The binder, a nanobody, covers a patch of beta strands and a short adjoining loop on an archaeal hydrogenase formation chaperone of the HypC/HybG/HupF family. The patch mixes small hydrophobic side chains, mostly valine and alanine, with a few polar and charged ones. All structures and binding effects here come from model predictions, and experiments could show something different.

Target sequence: MCLGIPARVVAVRGKQAVLDLRGREVVADASAVSVSPGDYVLAYSGLIVQVLSREEAEETLALLDQVERAAPVTQ

Starting nanobody: DVQLQESGGGLVQAGGSLRLSCAASGSSIADFVAGWWRQAPGKEREFVARIVWGDNIKLADSVKGRFTISIDSAENTLALQMNRLKPEDTAVYYCFANLWGEYWGQGTQVTVSS

The predicted pose of the binder on its target:
Amino acid sequence: MCLGIPARVVAVRGKQAVLDLRGREVVADASAVSVSPGDYVLAYSGLIVQVLSREEAEETLALLDQVERAAPVTQ
Amino acid sequence: DVQLQESGGGLVQAGGSLRLSCAASGSSIADFVAGWWRQAPGKEREFVARIVWGDNIKLADSVKGRFTISIDSAENTLALQMNRLKPEDTAVYYCFANLWGEYWGQGTQVTVSS
Repeated sequence: MCLGIPARVVAVRGKQAVLDLRGREVVADASAVSVSPGDYVLAYSGLIVQVLSREEAEETLALLDQVERAAPVTQ
Repeated sequence: DVQLQESGGGLVQAGGSLRLSCAASGSSIADFVAGWWRQAPGKEREFVARIVWGDNIKLADSVKGRFTISIDSAENTLALQMNRLKPEDTAVYYCFANLWGEYWGQGTQVTVSS
């Protein structure tokens, strides 16, 4: 199972979006999936591939926070 | 990939102005979330400003009304106009550009004397 880190959509313009990826803002390609500000998404290599429900995103982020507090993983 | 080269730093008296520039090569700076961070001696890095799409701007509260950020797409440069400078603005200023990777300049020193 590939672990995707949810990012929050900050702004959208045309086929691009600005994402907040754990505190860092980046531009991503939004041509494949319709997105709106406030959505949570998964992106790979700068392409948004999936919109998550708020529940899915919050659960994943909470799990990632839990793992980091217990035993930060070096990869 | 993009390379960033900062310029425009220096010594200025309080109340003065400086304009920092960040020249980008390799890619168009307008395609990135581009901006400035600064680091004063003995302190952690501090966000200053960022711009995306040429007109979506975010400024730190400490610089609102005094600093302006802009992109010149024709020159492929990022600029930070700093007005009404205070000694608290003394720092090394770094430009950055974020797409999926992070790119940083080398930093330029700004010193504001009282």

Numbering is sequential along each chain and follows no antibody scheme. The nanobody's binding loops are CDR1, CDR2 and CDR3, and every swap is in the nanobody. The starting design is the first running best.

Trial 1 makes two swaps, V33->L in CDR1 and R50->I in CDR2. V33 rests against target E25 and V26, and R50 forms a salt bridge with that same glutamate. The variant is predicted to bind far worse, and it cannot be placed reliably on the target. Isoleucine cannot pair with a carboxylate, and leucine may crowd a spot that fits valine, so either swap could be responsible.

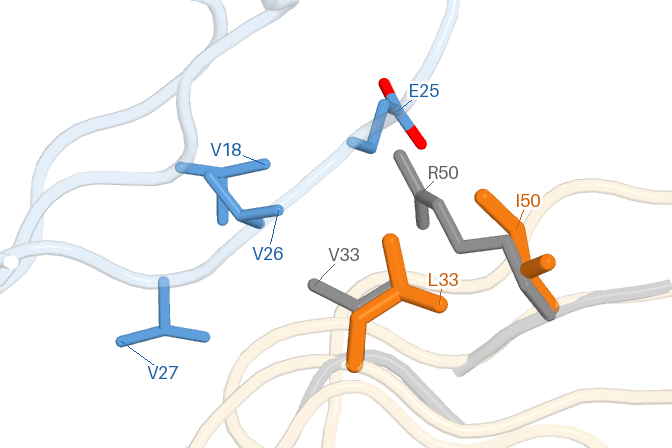
V33->L and R50->I are laid onto the earlier design's pose, with old side chains in gray, new ones in orange, and target V18, E25, V26 and V27 in blue. The close-ups each come from a single predicted structure, whose polar contacts are dashed; the text follows the consensus of the predictions, so the two can differ.

Trial 2 pairs W53->F in CDR2 with W100->F in CDR3. W53 lies across target A11, V12, R13, Q16, A17 and V18 and hydrogen-bonds to Q16, while W100 covers target V26, A43, S45 and G46. Predicted binding is sharply reduced, and the new contacts are uncertain. Phenylalanine is still aromatic, but its smaller ring probably covers less of each patch.

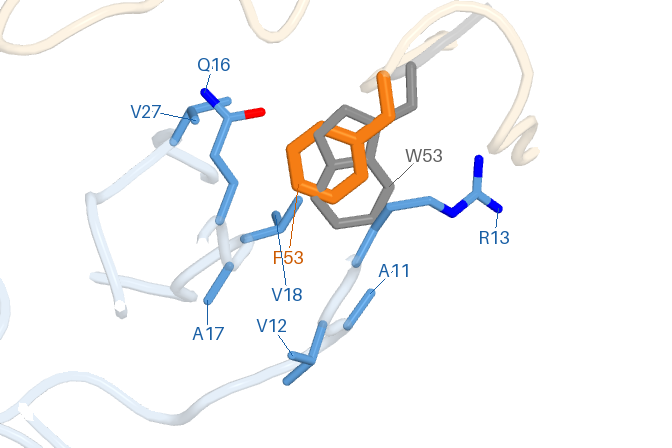
W53->F is shown with target A11, V12, R13, Q16, A17, V18 and V27.

Trial 3 makes W53->F alone, replacing the indole that spans the target strands from A11 to V18. The variant is predicted to bind more weakly, with no dependable placement. Phenylalanine has less surface and no ring NH to donate a hydrogen bond, and both differences may matter. The loss is smaller than in trial 2, which suggests that W100->F has a cost of its own there.

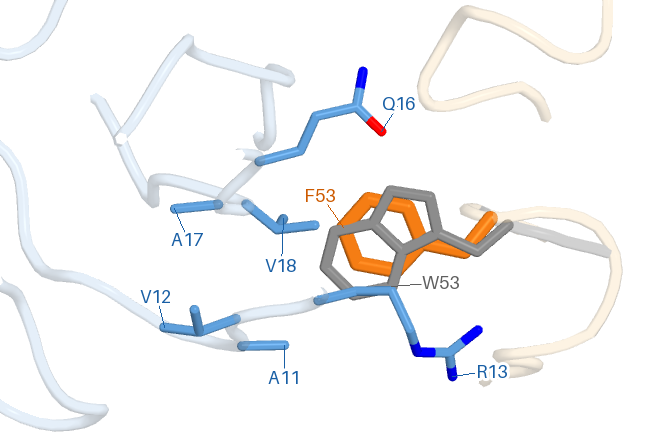
W53->F appears beside target A11, V12, R13, Q16, A17 and V18.

Trial 4 is L99->R in CDR3, where the leucine sits against target V27. The modelled interface improves, and this variant becomes the running best. R99 only grazes target V26 and V27, but its binder neighbor N98 now rests on V26. The arginine gains no salt bridge, so the benefit may come from a small shift in how the loop sits along the strand.

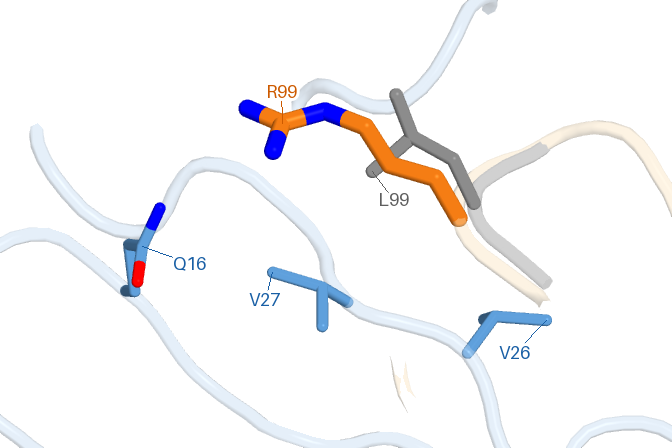
L99->R is drawn with target Q16, V26 and V27.

Trial 5 combines R50->Y and W100->V. In the running best, R50 pairs with target E25, and W100 contacts target L19, L21, V26, A43, S45 and G46. The swaps are expected to reduce affinity greatly, and no trustworthy bound arrangement emerges. Tyrosine lacks the positive charge, and valine is probably too small to fill the hydrophobic site, though their effects cannot be separated.

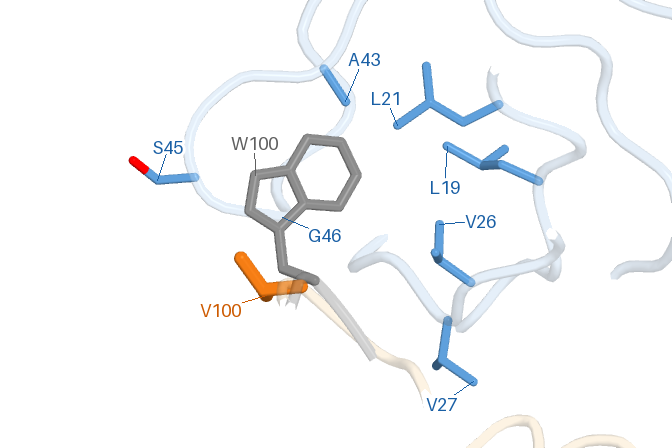
W100->V is laid onto the earlier design's pose among target L19, L21, V26, V27, A43, S45 and G46.

Trial 6 brings F32->L in CDR1 and D55->E in CDR2. F32 just brushes target V27, and D55 makes a salt bridge with target R13. The modelled interface deteriorates badly, leaving the contacts unclear. Both swaps are conservative, and the old contacts do not readily explain so large a loss. F32 might support the shape of its loop, or the longer acid might sit poorly against the arginine.

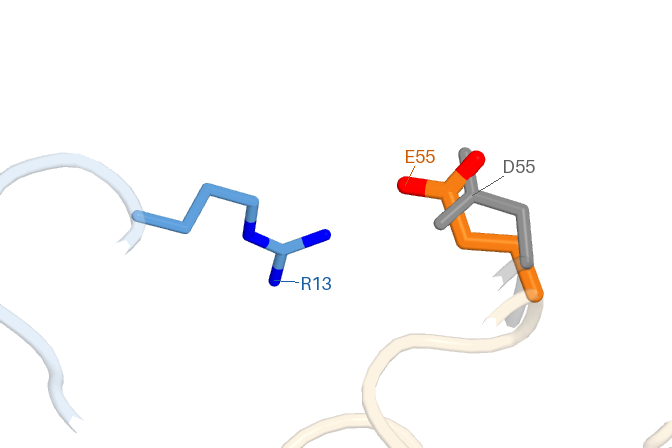
D55->E is shown next to target R13.

Trial 7 is D31->E, at a CDR1 position in faint contact with target V27. Predicted binding is essentially unchanged, and the swap is not kept. E31 makes the same marginal contact, so the extra methylene probably finds room at the rim of the interface.

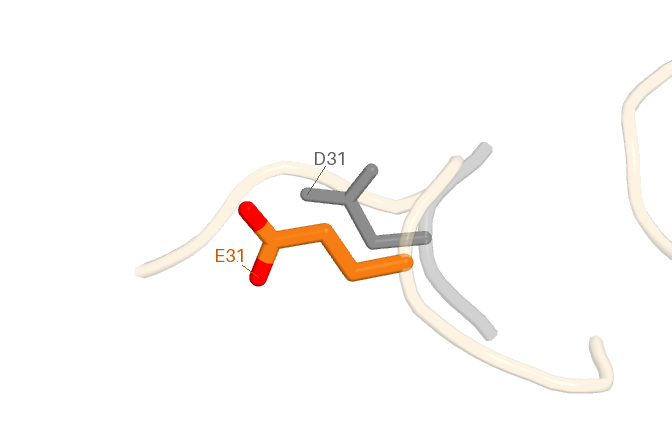
D31->E is shown with no target residue near enough to draw.

Trial 8 joins V33->F to R99->W. V33 now nestles against target V18, E25 and V26, whereas R99 lightly touches target V26 and V27. This variant is predicted to bind much more weakly, and its position on the target is unresolved. Two bulky rings facing the same strand may keep the surfaces from closing, although neither is tested alone.

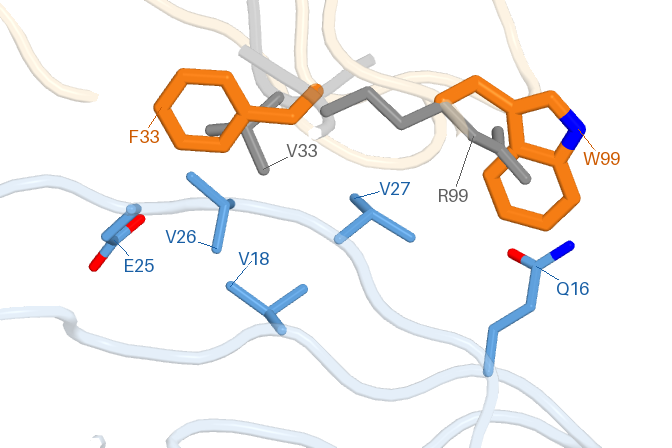
V33->F and R99->W appear with target Q16, V18, E25, V26 and V27.

Trial 9 makes D31->G and R50->K. D31 skims target V27, and R50 holds the salt bridge to target E25. Predicted binding is reduced, and no new contacts can be assigned with confidence. Lysine keeps the charge but lacks arginine's reach and its flat guanidinium group, which can engage both carboxylate oxygens. That could weaken the pairing, or glycine could loosen CDR1.

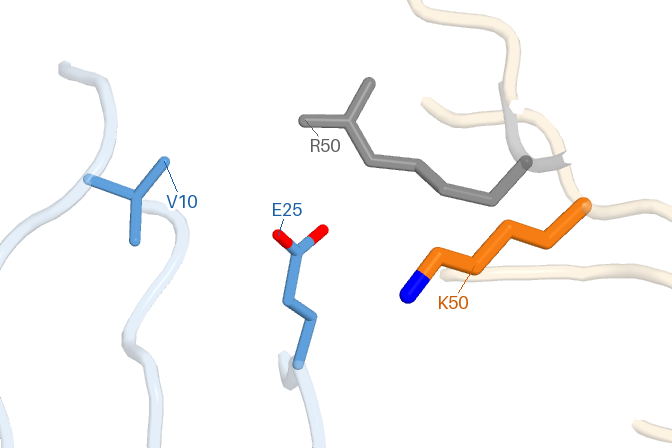
R50->K is drawn with target V10 and E25.

Trial 10 is V52->F in CDR2, where the valine leans on target V18. The variant is predicted to bind more tightly and becomes the running best, carrying both F52 and R99. The ring keeps the V18 contact and reaches target A11, while binder W53 gains a backbone hydrogen bond to target R13. The larger side chain probably covers hydrophobic surface that valine leaves open, and it may also steady the loop.

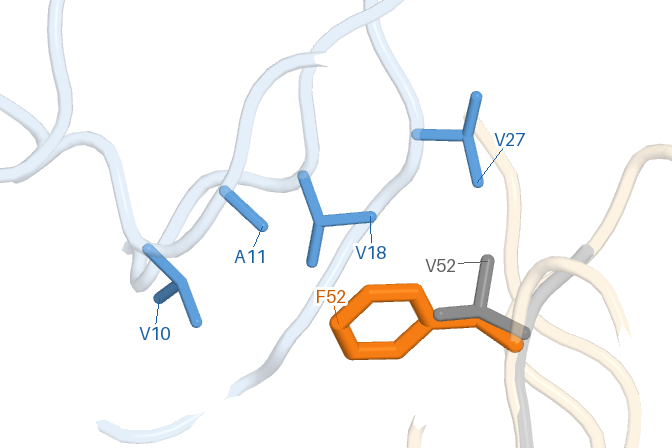
V52->F is shown with target V10, A11, V18 and V27.

Trial 11 couples D31->Y with W100->P. D31 lies at the fringe of target Q16 and V27, and W100 presses against target V26, A43, S45 and G46. The pair is predicted to bind far worse, with no reliable picture of the complex. Proline removes the indole and restricts the backbone, which could disrupt CDR3. That fits the other variants lacking W100, but the tyrosine may contribute too.

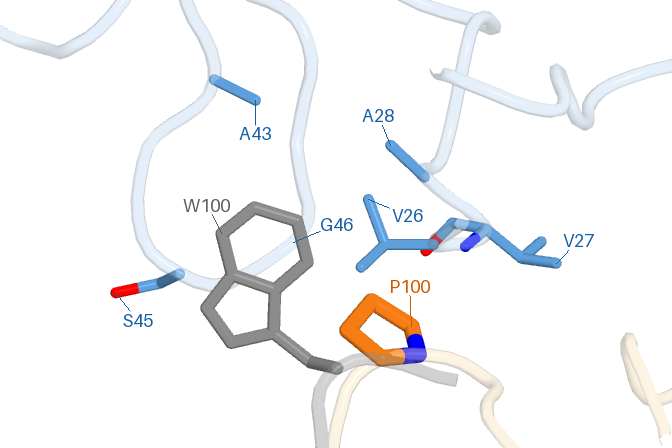
W100->P appears among target V26, V27, A28, A43, S45 and G46.

Trial 12 makes D55->Y and, in CDR3, G101->V. D55 is salt-bridged to target R13, and G101 makes glancing contact with target R24. Predicted binding stays about level, so the running best stands. Y55 only brushes R13, V101 has no lasting target contact, and binder W53 loses its backbone hydrogen bond to R13. These polar links may be worth little because water competes for them, or the new side chains may compensate in ways the contacts do not show.

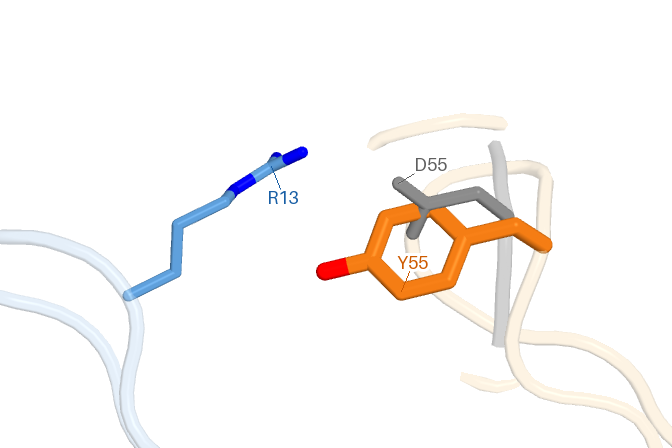
D55->Y is drawn beside target R13.

Trial 13 is F52->L, replacing the ring that lies on target A11 and V18. Predicted binding is greatly reduced, and the nanobody's placement becomes uncertain. Size alone is a poor explanation, since the still smaller valine supports a defined interface. Shape may matter more, with a flat ring or a compact valine fitting where leucine's forked tip does not.

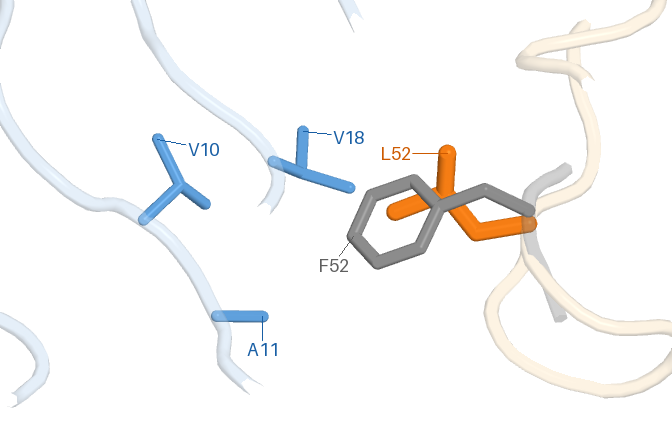
F52->L is shown with target V10, A11 and V18.

Trial 14 changes CDR3 with R99->N and E102->Q. R99 grazes target V26 and V27, and E102, salt-bridged to target R24 in the starting design, by now only skims it. The swaps are expected to enhance affinity, and both enter the running best. N99 forms a backbone-to-backbone hydrogen bond with target V27, Q102 stays in light contact with R24, and binder V33 loses its contact with target V26. The loop may now align better with the target strand, but the new bond uses main-chain atoms, and either swap could promote it.

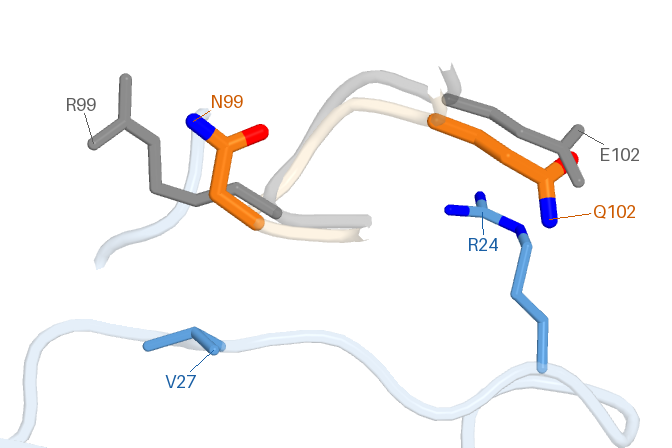
R99->N and E102->Q appear with target R24 and V27.

Trial 15 is G101->S, where the glycine just reaches target R24. The variant is predicted to bind about equally well and is not carried forward. S101 finds no stable partner on the target. Binder W100 gains contact with target A28, while target R13 loses both its backbone hydrogen bond with W53 and its salt bridge with D55. These changes may cancel, or each may be minor.

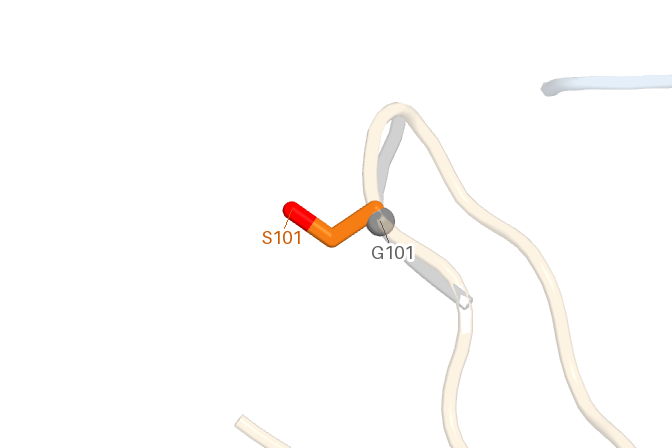
G101->S is drawn without target residues, as none lies close enough.

Trial 16 is A30->S in CDR1, where the alanine has no persistent contact with the target. Predicted binding is effectively unchanged, and the running best keeps its alanine. S30 lightly touches target R13, and binder W100 again picks up target A28. A small hydroxyl at the periphery probably has little to offer.

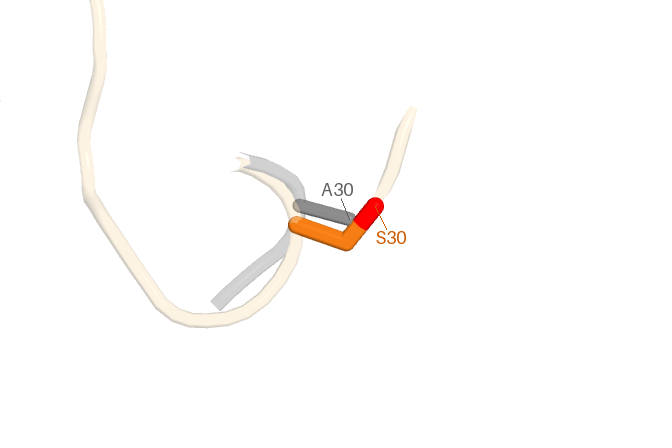
A30->S is shown with no target residue within drawing range.

The best design overall is the one from trial 14, which differs from the start by V52->F, L99->N (by way of arginine) and E102->Q. It is predicted to bind far better than the starting nanobody, with moderate confidence in its modelled interface.

Final nanobody: DVQLQESGGGLVQAGGSLRLSCAASGSSIADFVAGWWRQAPGKEREFVARIFWGDNIKLADSVKGRFTISIDSAENTLALQMNRLKPEDTAVYYCFANNWGQYWGQGTQVTVSS

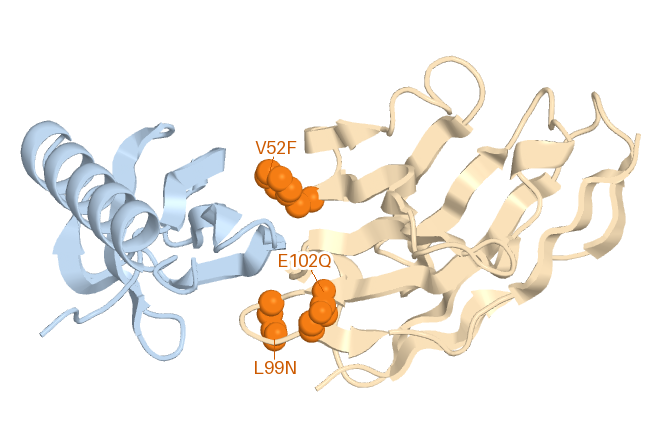
The whole final complex is shown with the target in pale blue, the binder in pale orange, and the side chains that differ from the start as orange spheres.

The predictions favor a binder that lays broad aromatic side chains over this target's small hydrophobic residues. In CDR2, F52 covers target V10, A11 and V18, while W53 spans the same strands and hydrogen-bonds to target R13 and Q16. Single swaps support both choices. In CDR3, W100 covers target L21, V26, A43, S45 and G46. Every variant without it is predicted to bind far worse, though each also carries a second swap.

Along the target strand from E25 to V27, the favored arrangement has a compact valine at binder position 33, an arginine at 50 paired with target E25, and hydrogen bonds from binder N98 and N99 to the target backbone. Asparagine at 99 is favored together with a neutral glutamine at 102. Binder D55 pairs with target R13, but that bridge can be lost with little predicted change, and the small single swaps at binder positions 30, 31 and 101 bring no clear gain.

The predictions argue against leucine at binder position 52 and phenylalanine at 53. With the weaker evidence of paired swaps, they also argue against shrinking W100, replacing R50, adding bulk at 33, or combining F32->L with D55->E.